A lysine on one strand of this TfoX family protein from Neisseriales stands out at the binding site, placing a positive charge beside a patch of aromatic and methionine side chains. The binder set against it was a helical minibinder of 89 residues.

Target sequence: MSRDNGFKEYILNDVLVHLGNIRARAMFSGYGIYWHDAFVALIAEGELYAKANADLKVKYSALGCHPFSYAKSDGKITEMNYMSVDEASLEDPRMIKARFEEALDVALQAPKKPSRKINKKPKLK

Starting binder: MSEEERERIARKVAKDLVRPMARRFPGMSREELERQLAEMVRESLRVLPLSEDEILNLILEIYFEAGPERPRTLADFIRYVRRVVESLR

Here is the predicted structure of the unmutated complex.
């Protein structure tokens, strides 16, 4: 059993237990977490990462959190829009809920500049 | 965005994506995979002009949200990326 599976169970059954409407879904190399049917967080390499826009990345970097990163073909790093969740938040139901509310707001935000309205409006950062 | 810049981004992003895509959709040569990924990126940028990192991150988000079983083929993945890009226009 991978380390991520045991960590996923801890996250779902202990950390997020008080949040209704949480679903986890296996991804190729970890787990995706949906709250209110929006993709708000992911589990990779034994860590929980919550969706974050630029302002939240600044906020959580200042608190010692780090972004989920991808190594490009030239060796350079691009940072994905997810920030690690600190231990204090994992242990405090109020803090983790607030963190997930921020992530949900990011997931539901309109694009940075207005675009034409259409029937489906998937949001990116 | 000029066609020249679009082509540069498409080729670069395809190279960035080839490794995870080859693991996800085995059975295709790296050259053919890279060619199809570059075409996907090129067509996406025609619909929605994005910077190099923006289009890479969009496709990676789609990749990470995809489950291990679906989409089953690269063609289905490309079709889904196109649908997402169209919805963001």
């Amino acid at each position: 059993m991978s380390r991520d599976n045991g960590f996923k169970e801890y996250i779902l059954n202990d950390v997020l237990v008080h949040l209704g409407n949480i679903r986890a879904r296996a991804m190729f190399s970890g787990y995706g977490i949906y709250w209110h049917d929006a993709f708000v967080a992911l589990i990779a390499e034994g860590e929980l990462y919550a969706k974050a826009n630029a302002d939240l990345k600044v906020k959580y970097s200042a608190l010692g959190c780090h972004p989920f990163s991808y190594a490009k073909s030239d060796g350079k790093i691009t940072e994905m829009n997810y920030m690690s969740v600190d231990e204090a938040s994992l242990e405090d139901p109020r803090m983790i809920k607030a963190r997930f509310e921020e992530a949900l707001d990011v997931a539901l935000q309109a694009p940075k500049k207005p675009s034409r309205k259409i029937n489906k409006k998937p949001k990116l950062k | 965005m000029s066609e020249e810049e679009r082509e540069r981004i498409a080729r670069k992003v395809a190279k960035d994506l080839v490794r995870p895509m080859a693991r996800r959709f085995p059975g295709m040569s790296r050259e053919e995979l890279e060619r199809q990924l570059a075409e996907m990126v090129r067509e996406s940028l025609r619909v929605l002009p994005l910077s190099e990192d923006e289009i890479l991150n969009l496709i990676l988000e789609i990749y990470f949200e995809a489950g291990p079983e679906r989409p089953r083929t690269l063609a289905d993945f490309i079709r889904y990326v196109r649908r997402v890009v169209e919805s963001l226009r």

No laboratory test lies behind what follows: every structure and every effect on binding came from a prediction model.

At the start, binder helices 1 and 3 flanked that lysine, K72, and helix 3 ran on across the target's Y70, M80 and M27. A script chose the substitutions, always applying them to the best design so far, called the baseline. Substituted residues are always the binder's, and the residues they touch are the target's.

## Candidate 1: R24V+L56E+S87W

R24 in helix 1 lay against the target's F28, L56 in helix 3 rested on K72, and S87 had no lasting contact. The candidate ranked far worse, and the model could not place it reliably. Glutamate might seem a natural partner for K72, but the nonpolar packing of leucine may have mattered more. The other two substitutions could also have been responsible.

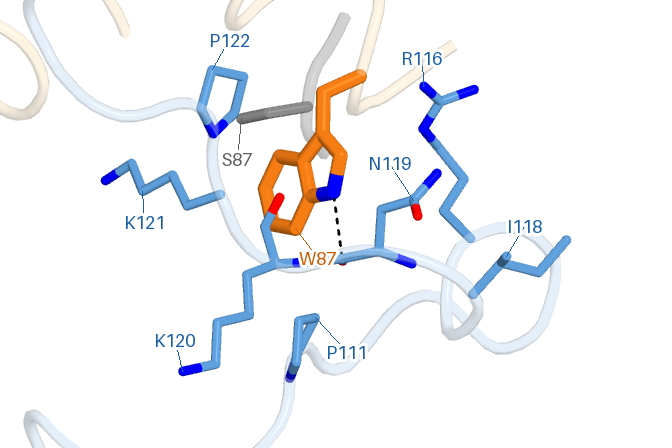
S87W near the target's P111, R116 and I118 to P122, with the old side chain gray, the new one orange and target residues blue. The close-ups each come from a single predicted structure, whose polar contacts are dashed; some don't hold up in repeat predictions, and the text doesn't count them.

## Candidate 2: L17K+E65K+R70M

L17 only grazed the target's Y70, and R70 made no regular contact. E65 packed against F39 and hydrogen-bonded with R25 through backbone. Predicted binding was much weaker, with no trustworthy pose. One possible cause was the charge reversal at 65, which put a lysine near the target's own K51.

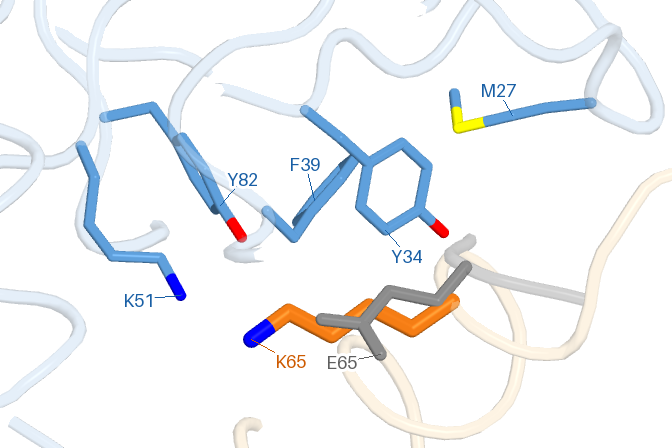
E65K, laid onto the baseline pose, with the target's M27, Y34, F39, K51 and Y82.

## Candidate 3: L17E+D53G

Here L17, at the fringe of the target's Y70, was replaced along with D53, which formed a salt bridge to K72. The result was expected to be a far weaker binder. It docked differently, with E17 against F28 and G53 just brushing E45. Losing the salt bridge probably hurt, though glycine in a helix and a charge in place of leucine could also have unsettled the fold.

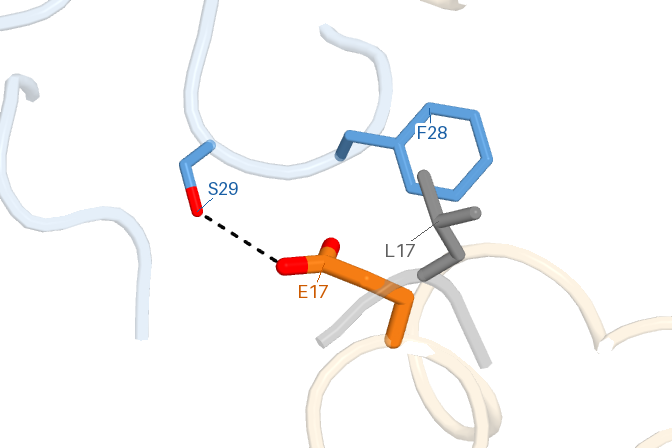
L17E beside the target's F28 and S29, with the baseline binder laid onto the new pose.

## Candidate 4: L60V+E65V+R83I

L60 packed on the target's Y70 and M80, E65 met R25 and F39, and R83 had no consistent partner. This combination ranked far below the baseline and gave no dependable complex. Valine is shorter and less comfortable in a helix than either residue it replaced, so two of them may have spoiled the fit of helix 3.

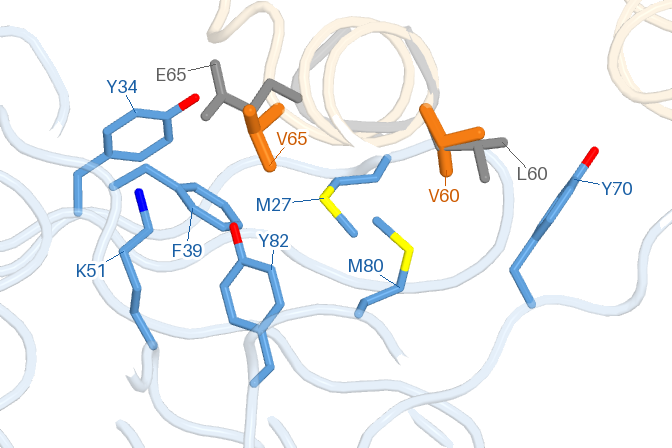
E65V and L60V among the target's M27, Y34, F39, K51, Y70, M80 and Y82.

## Candidate 5: D16V+G67I

D16 lay against the target's K72, made a backbone hydrogen bond with Y70, and bonded to both the side chain and backbone of S73. G67 lightly touched R25 and A26. The candidate was predicted to bind much more weakly, and its placement was uncertain. Valine cannot supply aspartate's charge or side-chain hydrogen bonds, and isoleucine may have crowded the loop.

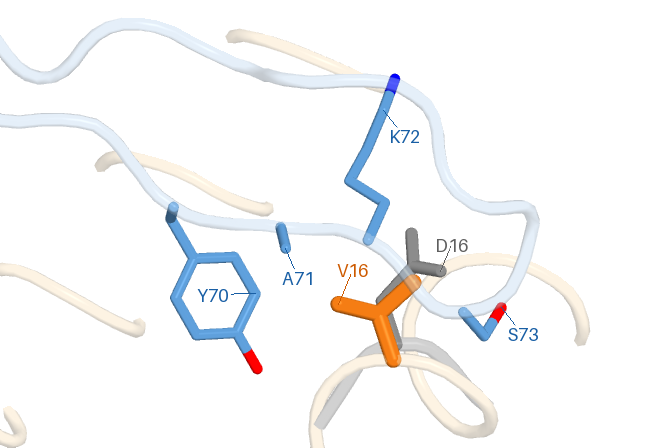
D16V, laid onto the baseline pose, next to the target's Y70, A71, K72 and S73.

## Candidate 6: L48V+N57Q

L48 sat in a loop without a steady partner, while N57 hydrogen-bonded to the target's T78. The pair was predicted to bind more tightly and became the baseline. Q57 kept the T78 bond, added one to the backbone of E79 and packed on M80; elsewhere, the binder's Y63 settled against F28. V48 still made no lasting contact, so glutamine's longer reach was the likelier explanation, though it was not tested alone.

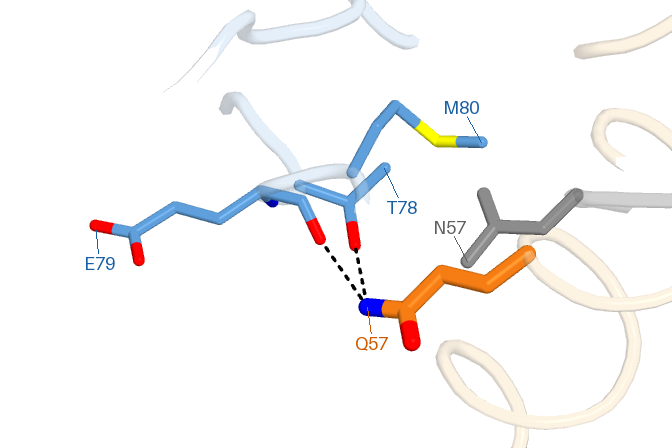
N57Q alongside the target's T78, E79 and M80.

## Candidate 7: E43A+E61D+Y63L

E43 had no regular contact, E61 both packed on and hydrogen-bonded to the target's Y82, and Y63 leaned on F28. The candidate ranked better, and all three substitutions were carried forward. In a shifted pose, D61 kept the Y82 bond without the packing, L63 stayed on F28, and A43 remained out of contact. Smaller side chains may have let helix 3 seat better, but the contacts did not explain the gain.

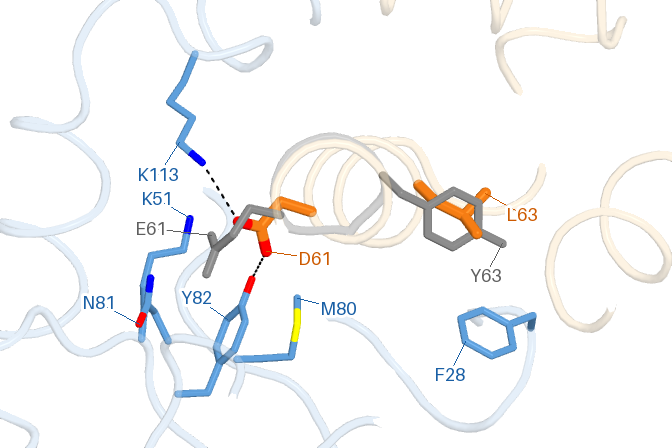
E61D and Y63L with the target's F28, K51, M80, N81, Y82 and K113.

## Candidate 8: K12R+P20I+F64R

K12 formed a salt bridge with the target's D74 while lying near the like charge of K72, and P20 rested on F28. F64 nestled among M27, F28, F39, F68 and M80. A much weaker binder was expected, and no convincing pose emerged. Arginine at 64 was the chief suspect, since burying a charge among aromatic rings and methionines is usually costly.

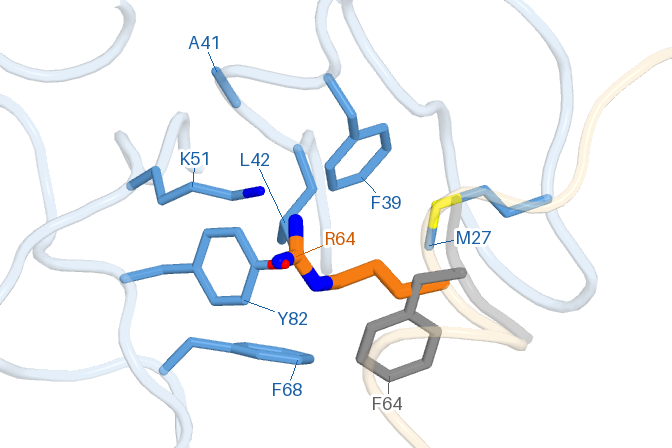
F64R, laid onto the baseline pose, amid the target's M27, F39, A41, L42, K51, F68 and Y82.

## Candidate 9: R23K+L56M

R23 skimmed the target's F28 and S29, and L56 now packed against Y70, K72 and T78. The candidate ranked far worse and could not be docked with confidence. Both substitutions were chemically mild, but L56 was the more involved residue, and its compact, branched shape may have fitted where a flexible methionine did not.

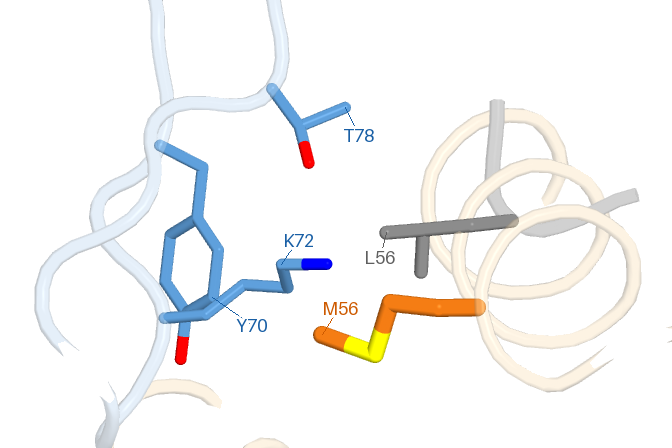
L56M against the target's Y70, K72 and T78.

## Candidate 10: S2T+D16N

S2 had no steady contact, whereas D16 engaged the target's Y70, K72 and S73. Binding was predicted to be far weaker. T2 stayed out of contact and N16 reproduced aspartate's interactions, but the pose shifted and the binder's K12 lost its salt bridge to D74. Hydrogen bonds alone therefore seemed insufficient at 16. A negative charge may have been needed to offset the nearby positive charges of binder K12 and target K72.

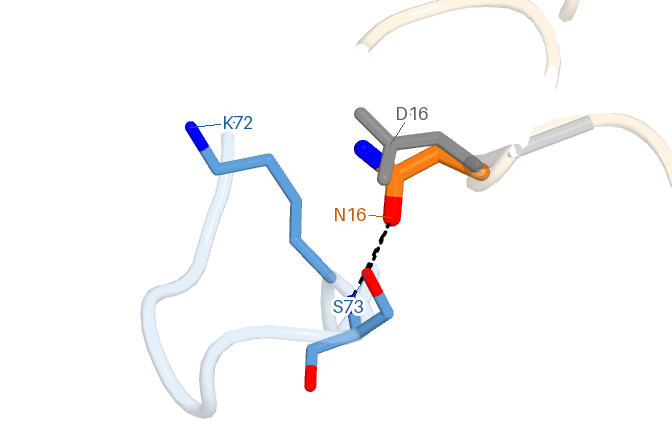
D16N by the target's K72 and S73, with the baseline binder laid onto the new pose.

## Candidate 11: L56M+Y80T+R83K

L56 sat on the target's Y70, K72 and T78. In helix 4, Y80 packed against P114 and I118, and R83 had no fixed partner. The design was expected to be a much weaker binder and lacked a reliable pose. L56M was shared with candidate 9, which added to the suspicion against it, although losing the ring at 80 could also have mattered.

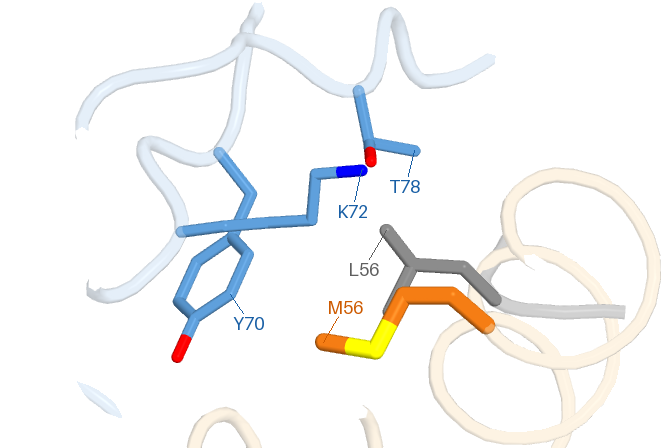
L56M shown with the target's Y70, K72 and T78.

## Candidate 12: K12R+D16Q+Y80F

K12 paired with the target's D74, D16 held the stretch from Y70 to S73, and Y80 touched P114 and I118. The ranking was far worse, with no credible placement. Glutamine removed the charge at 16 and lengthened the side chain, which fitted the idea that aspartate suited this spot. K12R, also present in candidate 8, could not be cleared.

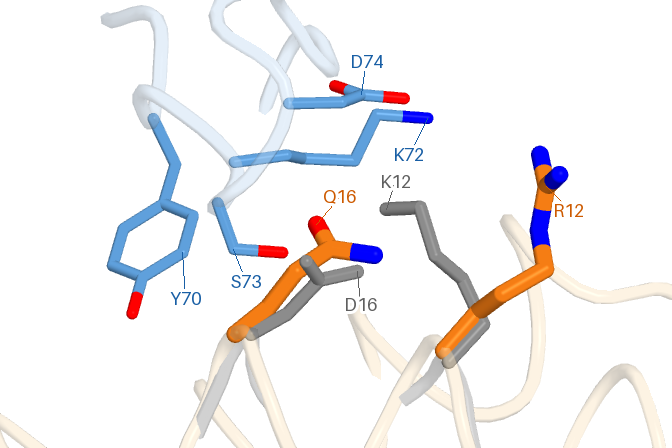
D16Q and K12R, laid onto the baseline pose, near the target's Y70, K72, S73 and D74.

## Candidate 13: R23K+L50M+F64M

R23 made only glancing contact with the target's F28 and S29, L50 had no steady partner, and F64 filled the patch of M27, F28, F39, F68 and M80. This candidate was expected to be a stronger binder and took over as the baseline.

The pose shifted, and M64 kept M27 and F28 while trading its other partners for L42 and Y82. K23 hydrogen-bonded to the backbone of F28. The binder's M50 and V48 both packed on P114, and its E54 bonded to the side chain and backbone of S115. Methionine plausibly suited the patch by being nonpolar yet adaptable, but the credit could not be divided. That R23K was tolerated here pointed further toward L56M as the trouble in candidate 9.

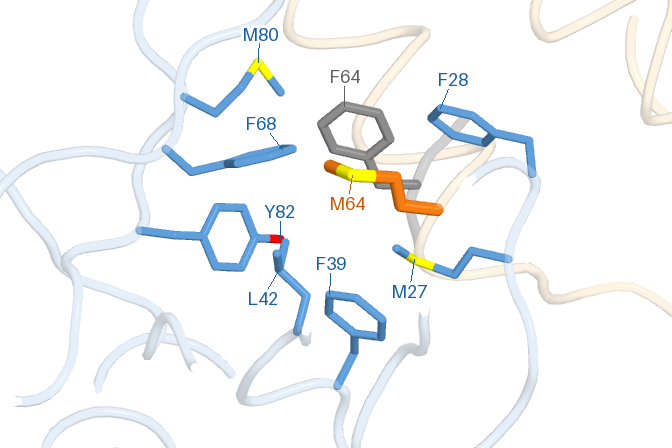
F64M among the target's M27, F28, F39, L42, F68, M80 and Y82.

## Candidate 14: D53N+E54T

D53 made a salt bridge to the target's K72 and a hydrogen bond to T78, while E54 bonded to S115. The pair was predicted to bind more weakly and was dropped. N53 kept only a hydrogen bond to K72, and T54 found no lasting partner. The binder's V48 and M50 left P114, although its Y80 reached K113 and its L88 reached P111. As in candidate 3, removing an acid beside K72 was a plausible cost.

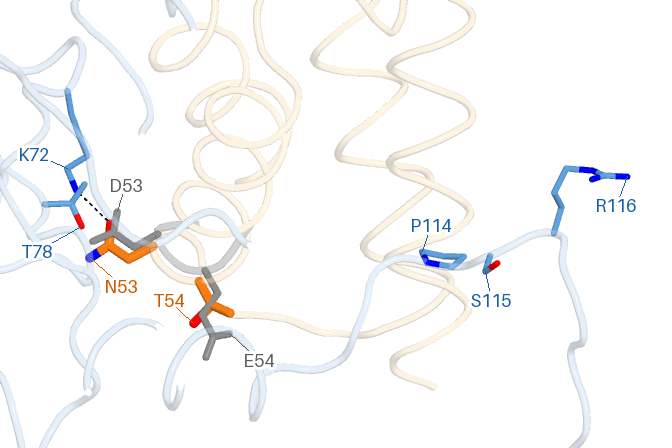
D53N and E54T with the target's K72, T78, P114, S115 and R116.

## Candidate 15: V48L+E54K+D76E

V48 rested on the target's P114, E54 bonded to S115, and D76 had no regular contact. The candidate ranked about the same, so the baseline stayed. None of the new side chains held a steady contact, and M50 also left P114. In exchange, the binder's Y80 packed on P114 and bonded to its backbone, and E65 gained a salt bridge to K113. The S115 bonds thus looked replaceable, suggesting that D53N had been the larger problem in candidate 14.

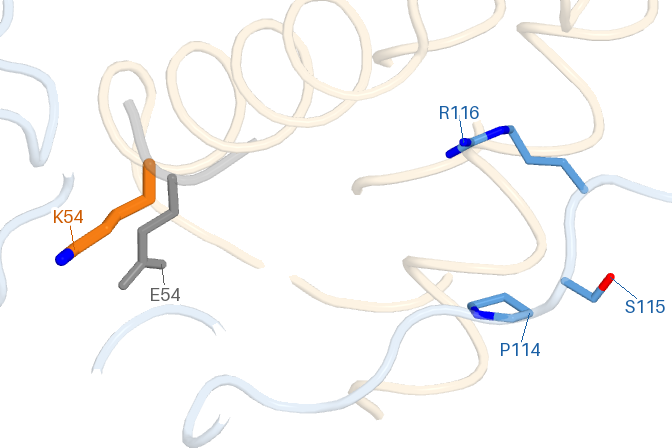
E54K near the target's P114, S115 and R116.

## Candidate 16: E5K+L63I+E65N

E5 had no lasting contact, and L63 packed on the target's F28. E65 now formed a salt bridge with K51, lay against F39 and had a backbone hydrogen bond with Y34. The design was predicted to bind far more weakly.

K5 stayed out of contact, I63 lost F28, and N65 kept F39 but made only a hydrogen bond to K51. The binder's K12 also let go of D74, while D61 gained Y82 and L88 gained P111. Like lysine and valine before it, asparagine removed the acid at 65, a likely cost alongside the lost F28 packing.

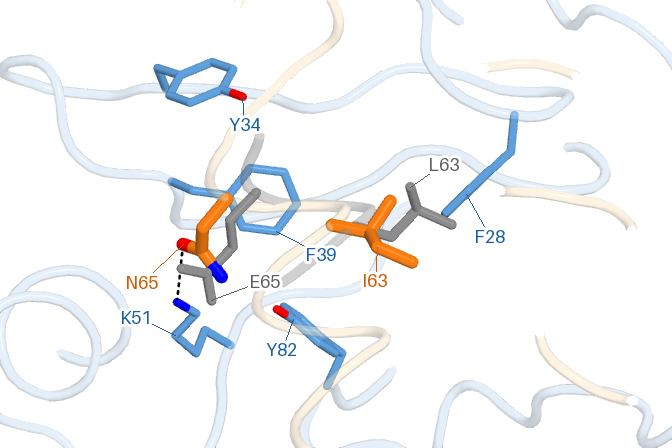
E65N and L63I with the target's F28, Y34, F39, K51 and Y82.

## Candidate 17: K12R+D16S+L56Q

All three old residues surrounded the target's K72: K12 bridged to D74, D16 bonded to Y70 and S73, and L56 packed on K72 between Y70 and T78. The candidate ranked far worse, with no well-defined pose. It probably suffered from losing both an acid and a nonpolar surface beside that lysine, though the role of K12R remained unknown.

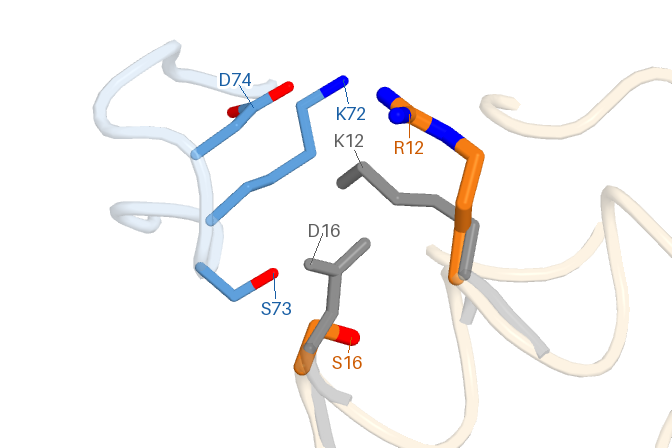
D16S and K12R, laid onto the baseline pose, beside the target's K72, S73 and D74.

## Candidate 18: V48I+L60F+P68N

V48 touched the target's P114, L60 packed on Y70 and M80, and P68 lay against R25. The outcome was expected to be a far weaker binder.

F60 kept leucine's partners and added F68 and Y82, N68 bonded to the backbone of A26, and I48 lost contact. As the pose shifted, the binder's P20 left Y70 and E54 left S115, while D61 met Y82 and L88 met P111. The larger ring may have pushed the binder out of position despite its extra contacts, or the loop may have needed proline's rigidity.

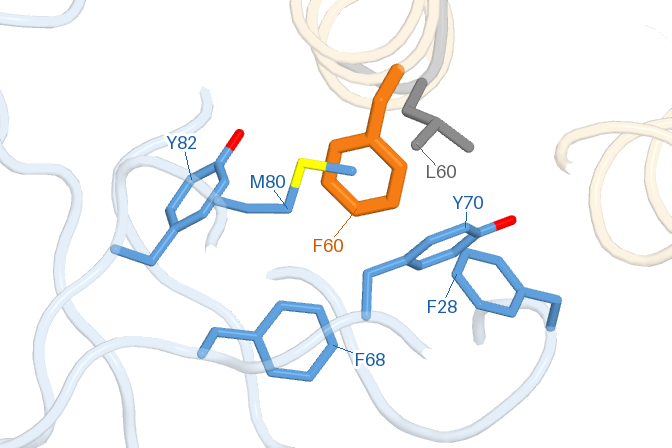
L60F among the target's F28, F68, Y70, M80 and Y82.

## The resulting design

The best design overall was candidate 13, carrying R23K+E43A+L48V+L50M+N57Q+E61D+Y63L+F64M. It ranked far better than the start, and its interface was predicted with confidence.

Final binder: MSEEERERIARKVAKDLVRPMAKRFPGMSREELERQLAEMVRASLRVVPMSEDEILQLILDILMEAGPERPRTLADFIRYVRRVVESLR

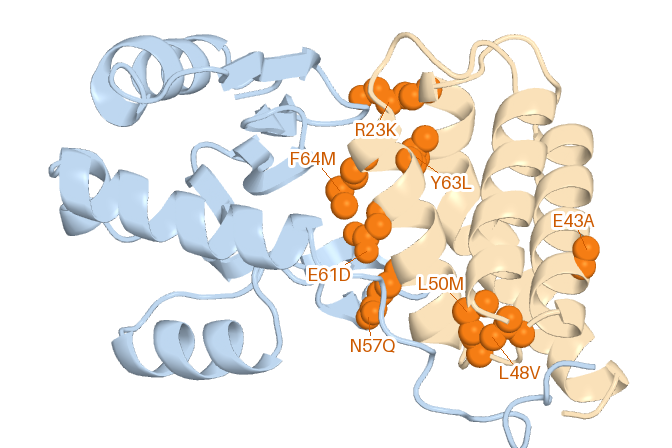
The whole final complex, with the target pale blue, the binder pale orange and side chains that differ from the start as orange spheres.

## What the target wanted

The predictions favored acids beside the target's lysines: binder D16 and D53 around K72, joined there by E52, and E65 at K51. Binder K12 supplied the opposite charge for the target's D74. Every candidate that removed the acid at 16, 53 or 65 ranked worse, even with a similarly shaped amide, although no substitution was tested alone.

Along helix 3, they favored medium-sized nonpolar side chains: leucine at 56 and 60 on the target's Y70, leucine at 63 on F28, and methionine at 64 against M27, F28, L42 and Y82. Glutamine at 57 linked to the target's T78, E79 and M80, and lysine at 23 to the backbone of F28. Contacts with P114 and S115 appeared more interchangeable.

On this evidence, the things to avoid were a charge at 64, a smaller or bulkier residue at 60, isoleucine at 63, and replacing L56, even with methionine. Arginine at 12 appeared only in poorly ranked candidates, but always alongside other likely causes.